Researcher: The site on this MarR family protein centres on a loop isoleucine, with several binder side chains gathered around it. Here are the sequences.

Target: MALSDKEYIQINQALHCLTHAYESRMNKEEQQNPSGLTLSERAVLMVLGQFISLNSRQLSDIMDINPGTISVYVQRLITKNLIQKVQDQDDRRNWLLNLTKIGQNIYQEIIAGTVSYTQDFLSTLSENDQRSLHQLLLKPLHNLGFDWVMNTN

Starting binder: RRELLRELARRAREAARRGELVGMTNNERAELREILVETNAKHGDDPEFRSAYRSFVDAQDGFIKRGSPDNMAAFSAAQERLFLVMLALQ

Predicted structure:
């Protein structure tokens, strides 16, 4: 145990500030080039883009959001033709969700903005420190049950 | 399309052997989604496709719940089987 209480608080505050800065940049980009998507809807697309398909229960589990709220986000994205819903013939209650072609294009724009933001906030770190940070974050993510983030390329 | 499925099945087999996830580009993933939707529409009643798809959903659920090497291997193996079944139906 090497860290003081002050250092633990600083790490927590840093993570909060980095999340806020990301969201602020995404909101600024939305103002400059409106897509009509809320941050929550963009988050759904971010998750779906990492998978070939998900059913609605899997999406709810990944995002840790109750099924009723997920259903609202899904319906809004279907109406915008960004995701599509396909019934699973073996389980009529188990809807498949995946990106449409238009949804894929929007997802790629979201990823590009995320990469740009991440490159900017890491820019003062050496390449070795950037690699170390990536690796160091994987262990707490595993502990908290967020291994699904590793399904990106 | 056949070349993509064949290559991804090869990657999935190797990933399963190593307890790792299948590497796919965003373009490859987008093409797979199209193939999956088309296969489900044309061959959704095929028993081997249904079985492979169910195994894929179940293995994906296991990975989502816990990304252990065993669960990653099971997910990659289920992907290999799904890709090979879709290839056979092309």

What surrounds that isoleucine?

Modeller: All the structures and binding effects here are computed, and none is measured. The isoleucine is target I52, and binder R29, L32, R33 and F83 rest against it. Both arginines, on the binder's second helix, also hydrogen-bond to nearby target backbone. The third helix meets target Q58, L96 and the acidic D88 and D90.

Researcher: What does N26D+V37L+V57Q do to the starting design?

Modeller: The modelled interaction stays about the same. On the second helix, D26 hydrogen-bonds to target Y107 and L37 leans on target N98, where the old residues hardly made contact. On the third, Q57 hydrogen-bonds to target Q58, replacing a backbone hydrogen bond. Binder R54 loses its salt bridge to target D88, so gains and losses may cancel. The starting design stays.

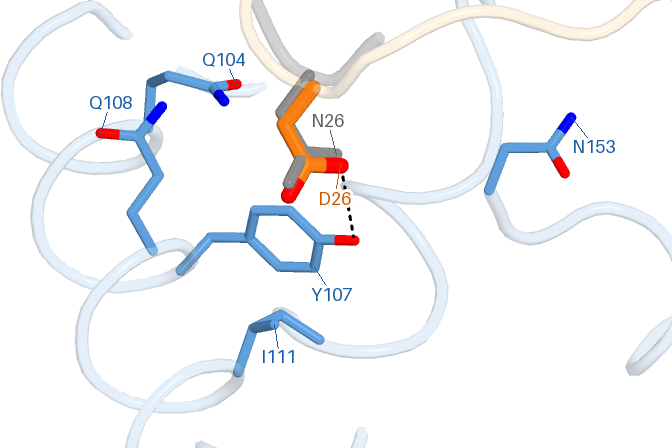
N26D, with the old side chain in gray, the new one in orange, and target residues including Q104, Y107 and Q108 in blue. Dashes in these pictures mark polar contacts in a single prediction; the text goes by what most predictions agree on, which may be fewer bonds.

Researcher: And N26D alone?

Modeller: It makes no real difference in silico. The aspartate lies against target Y107, this time without the hydrogen bond, and binder F83 leaves target I52. No salt bridge forms, which may be why the added charge earns nothing.

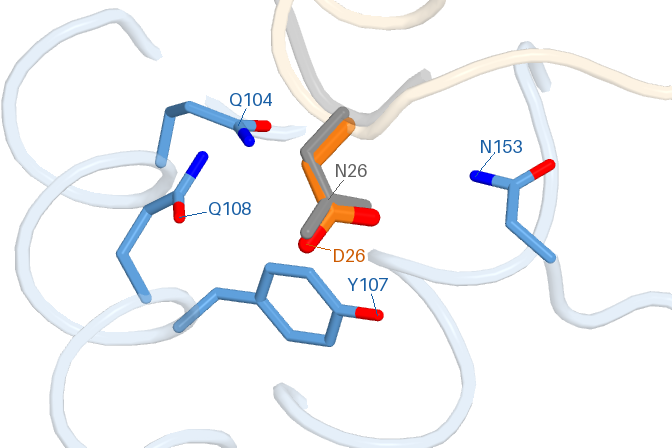
N26D beside target Q104, Y107 and Q108.

Researcher: What about E34W, also on the second helix?

Modeller: Predicted binding holds level. The glutamate forms a salt bridge with target K101, while tryptophan rests against K101 and Q104. Contact with the broad ring may compensate for the lost charge pair. The replacement is not kept.

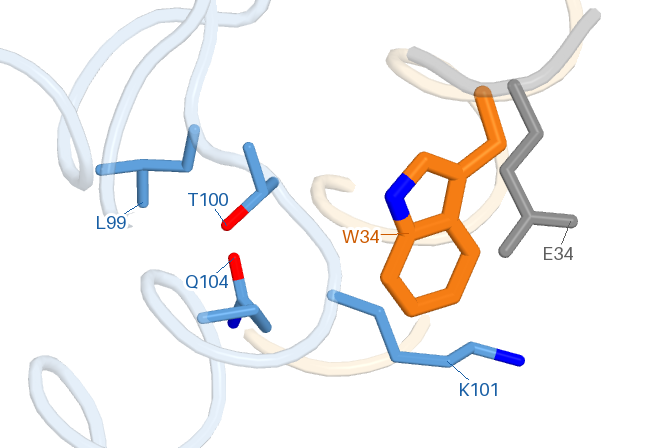
E34W beside target K101 and Q104.

Researcher: How does L32Y fare on that helix?

Modeller: It underperforms the starting design in silico. Either side chain touches target I52, but with tyrosine, binder R29 loses its hold on target Q50, and binder L21 leaves target M150. The larger, more rigid ring probably fits less well and displaces its neighbours.

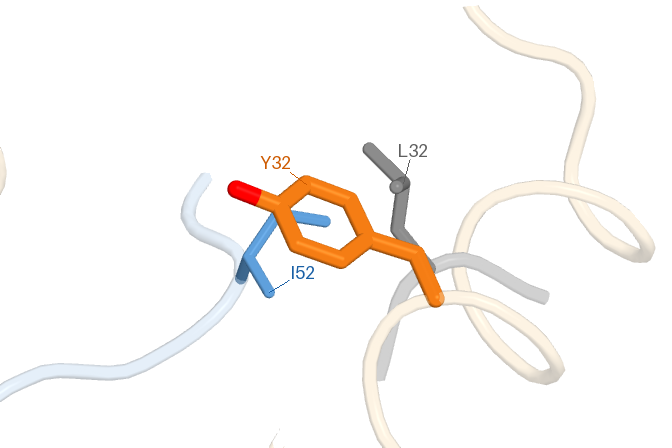
L32Y beside target I52.

Researcher: What happens with V57I+R66Q+F75W?

Modeller: The modelled interaction gets stronger, making this the best design so far. I57 keeps the backbone hydrogen bond to target Q58, and its extra carbon reaches target L96. On the fourth helix, W75 settles against target F51 and N151, where phenylalanine only grazed N151. Loop residue 66 stays peripheral to target D147. Added nonpolar contact may outweigh the backbone hydrogen bonds that binder R33 loses, though no single replacement can take the credit. All three carry forward.

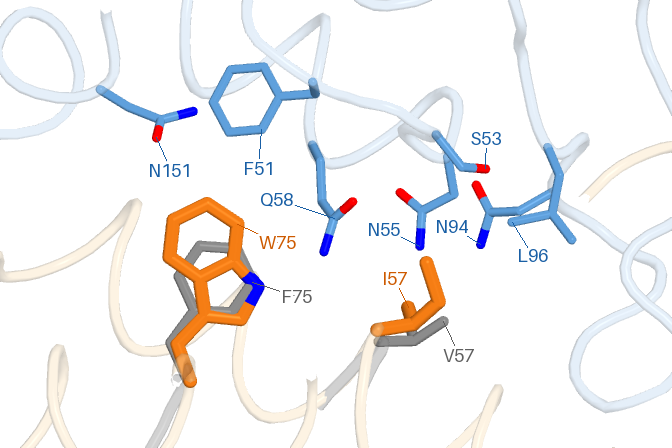
V57I and F75W with target F51, Q58, L96 and N151.

Researcher: From there, what does R50S+I57S+G67D do?

Modeller: It is expected to hurt, so it is dropped. On the third helix, S50 hydrogen-bonds to target D90, which the arginine scarcely reaches in this background. S57 adds a hydrogen bond to target Q58 but gives up L96. In the following loop, D67 loses glycine's backbone hydrogen bond to target D147 and brings two negative charges together. Repulsion and lost packing are both plausible causes.

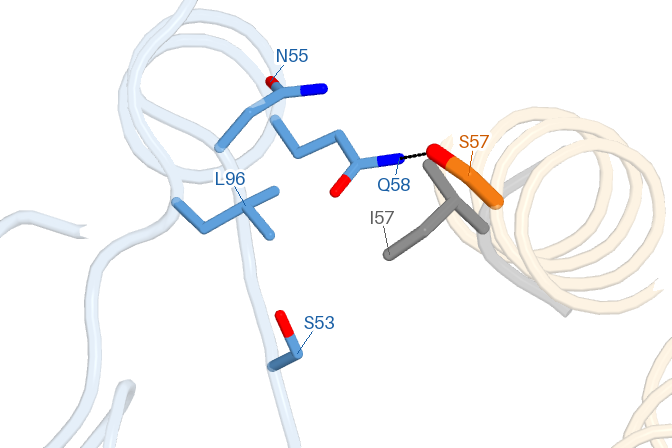
I57S beside target Q58 and L96.

Researcher: And N26I+R33F+I64T?

Modeller: The modelled interaction gets far weaker. F33 abandons target I52 and L99 for S53 and Q84, and its ring cannot supply arginine's hydrogen bonds to the F51 backbone and Q104. I26 trades a hydrogen bond to target N153 for packing around Y107, and the smaller T64, on the third helix, loses target Q58. Removing R33 is a likely cause, but the replacements come together. None is kept.

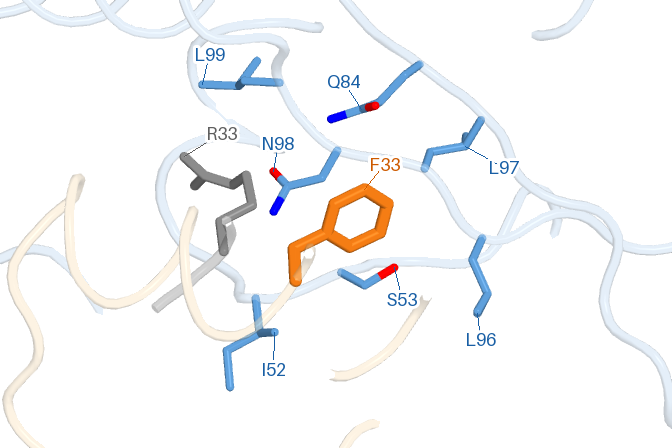
R33F among target I52, S53, Q84, N98 and L99.

Researcher: What does A30G do in the second helix?

Modeller: It leaves predicted binding essentially unchanged. Without the methyl group, packing against target Q104 fades, while binder N26 gains a backbone hydrogen bond to that residue. The alanine contact seems dispensable, but it stays.

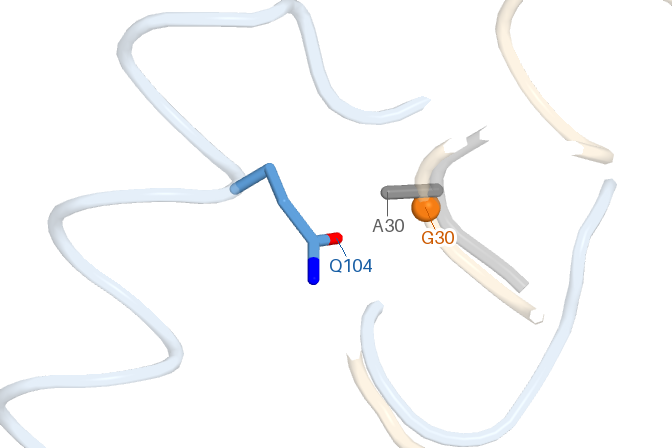
A30G beside target Q104.

Researcher: How about Y53V, on the third helix?

Modeller: This design outperforms the best design so far in silico and takes its place. Tyrosine hydrogen-bonds to target S53 and lies against L96, whereas valine only brushes L96, so the local contacts do not explain the gain. Elsewhere, binder R33 recovers hydrogen bonds to the backbone of target L48 and G49, and binder M24 reaches target I52. The smaller side chain may let the binder seat better.

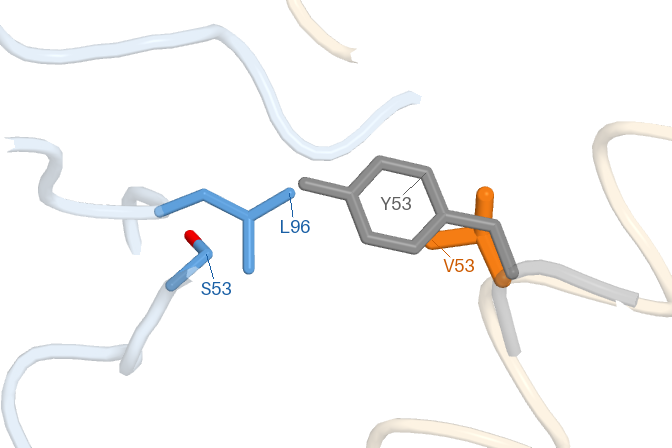
Y53V beside target S53 and L96.

Researcher: With V53 in place, what does M24I+N40H+I57Y do?

Modeller: It is expected neither to help nor to hurt. Y57 spreads over target S53, L54 and L96 and hydrogen-bonds to S53. However, loop residue I24 swaps contact with target I52 for a backbone hydrogen bond to N153, and H40, on the second helix, loses the hydrogen bond to target Q87's backbone. These exchanges may balance, and none carries forward.

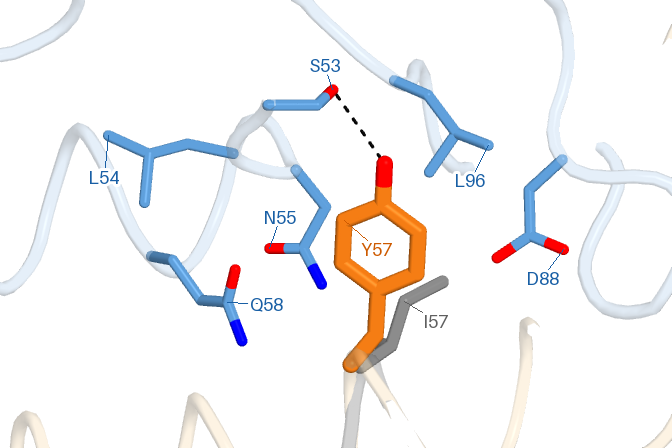
I57Y among target S53, L54, Q58 and L96.

Researcher: What about G44D, in the loop after the second helix?

Modeller: The modelled interaction hardly moves. Glycine only skims target Q89, and aspartate does little more with Q87 and Q89. The position seems too peripheral for this change to matter.

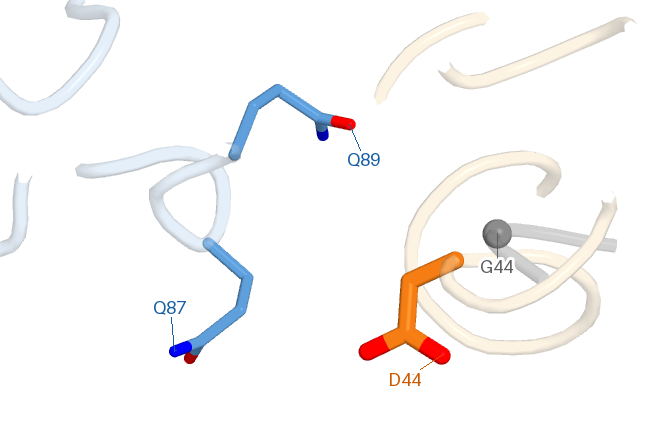
G44D near target Q87 and Q89.

Researcher: And E34W in this background?

Modeller: It performs on a par with the best design so far in silico. The salt bridge to target K101 gives way to packing against T100 and K101. As before, the charge pair appears replaceable, with no advantage in replacing it.

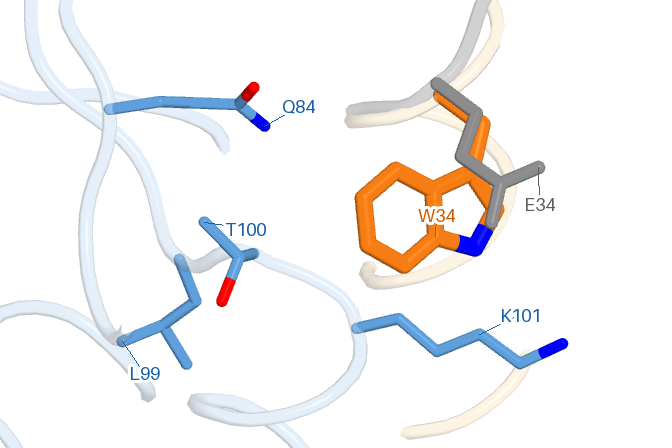
E34W beside target T100 and K101.

Researcher: What does reverting with W75F do?

Modeller: Predicted binding is about the same. Phenylalanine makes no lasting contact with the target, whereas tryptophan touches target F51 and N151. Those contacts therefore seem to contribute little here, which cautions against crediting W75 for the earlier gain. It remains in the design.

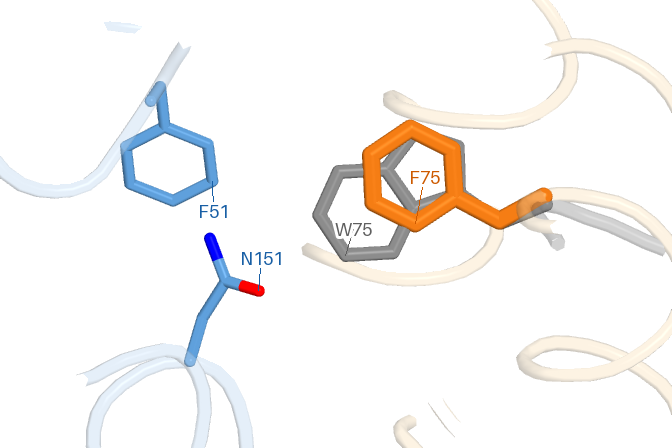
W75F near target F51 and N151.

Researcher: How does L21A+M24Y+I57V compare?

Modeller: It comes out level in silico. In the loop before the second helix, A21 keeps target N151 but loses M150, and Y24 takes over methionine's contact with target I52. V57 loses target L96 while retaining the backbone hydrogen bond to Q58. In this combination, the extra reach of L21 and I57 looks unnecessary. The best design so far stands.

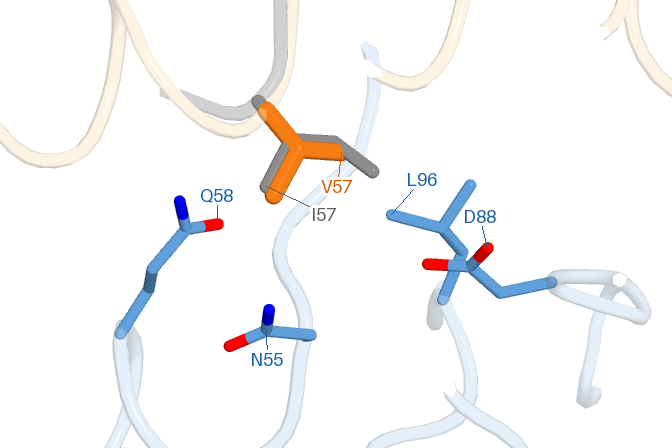
I57V near target Q58 and L96.

Researcher: What is the effect of R33S+N40H+V53W?

Modeller: The modelled interaction gets weaker. S33 still hydrogen-bonds to target I52's backbone and gains a bond to N98, but is too short to reach the backbone of L48, G49 and F51. H40 moves from target V86 and Q87 to L96, which W53 also contacts, while binder I57 loses it. The missing arginine or crowding near L96 could be responsible. The design is set aside.

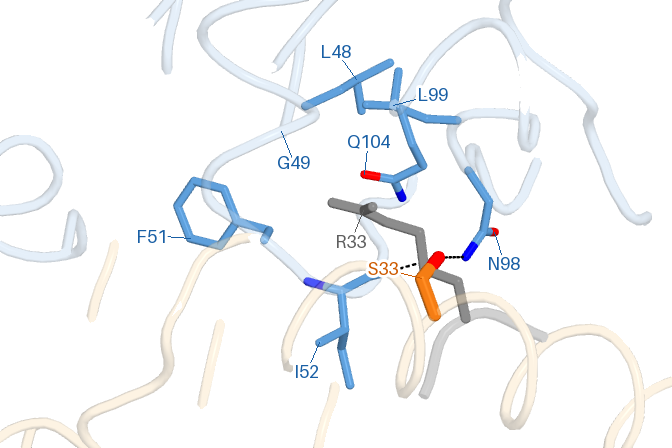
R33S with target L48, G49, F51, I52 and N98.

Researcher: And R29W?

Modeller: That replacement is expected to hurt. Tryptophan preserves the packing against target Q50, F51 and I52 and adds N153, but the hydrogen bonds to the G49 and Q50 backbone disappear. This suggests that covering the surface is insufficient, and that the backbone carbonyls need arginine's hydrogen-bond donors. R29 stays.

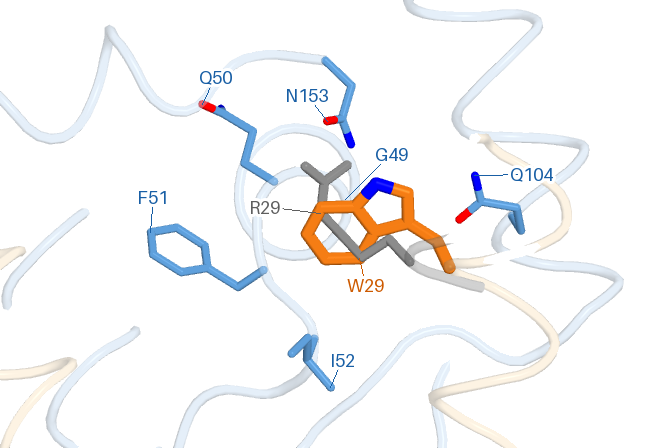
R29W beside target G49, Q50, F51 and I52.

Researcher: What about R29E+A30I+K65E?

Modeller: It underperforms the best design so far in silico. E29 hydrogen-bonds to target N153 but loses all of arginine's contacts from G49 to I52, and a carboxylate cannot donate hydrogen bonds to carbonyls. I30 extends packing from target Q104 to K101. E65, on the third helix, loses lysine's faint contact with target D61. The change at 29 is the likeliest cause, consistent with R29W, though it is not isolated here.

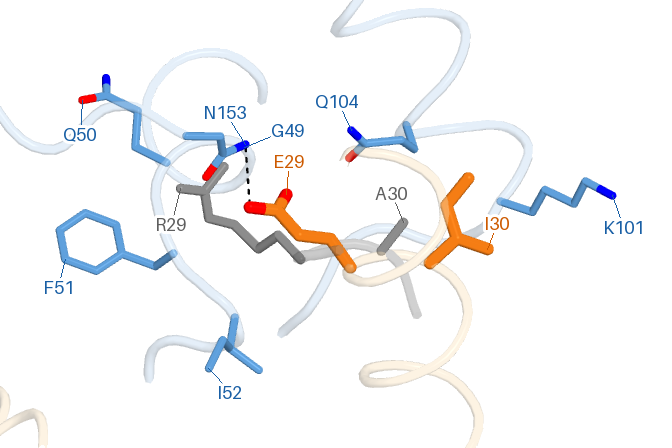
R29E and A30I with target G49, Q50, I52, K101, Q104 and N153.

Researcher: What does D61N do on the binder's third helix?

Modeller: It brings no appreciable change in predicted binding. Binder D61 sits near the target's own D61, and asparagine removes that like-charge pairing while making only glancing contact with target Q58 and D61. The repulsion may be mild, perhaps screened by water. The replacement is not kept.

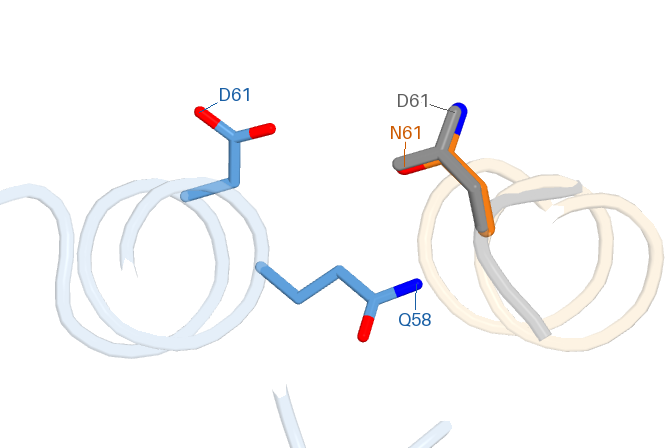
Binder D61N near target Q58 and D61.

Researcher: Which design is best overall?

Modeller: The one carrying Y53V+V57I+R66Q+F75W. It outperforms the starting design in silico, and its interface is confidently predicted.

Its sequence is: RRELLRELARRAREAARRGELVGMTNNERAELREILVETNAKHGDDPEFRSAVRSFIDAQDGFIKQGSPDNMAAWSAAQERLFLVMLALQ

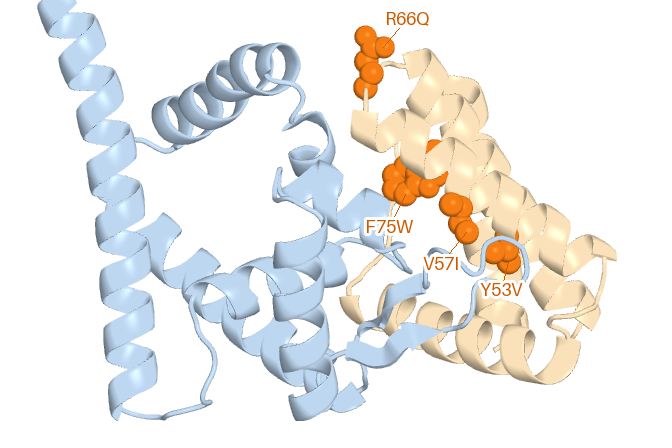
The final complex, with the target in pale blue, the binder in pale orange, and side chains that differ from the start as orange spheres.

Researcher: What does this target want from a binder?

Modeller: The predictions favor long hydrogen-bond donors facing the target backbone from L48 to I52, supplied by binder R29 and R33. The evidence is most direct at 29, since 33 changes only alongside other positions. Around target I52, they favor nonpolar contact, with leucine preferred to tyrosine at binder 32. At binder 53, small valine beats tyrosine despite touching less.

The best design also places I57 against target L96, Q60 and I64 against Q58, and F63 against W148, and pairs R50 and R54 with target D90 and D88, though none of these is individually shown to be essential. Binder positions 30, 34, 44, 61 and 75 tolerate the replacements tried.

The predictions argue against removing either central arginine or putting a bulky ring at 32 and, less certainly, against serine at 57 or an acid at 67 facing target D147.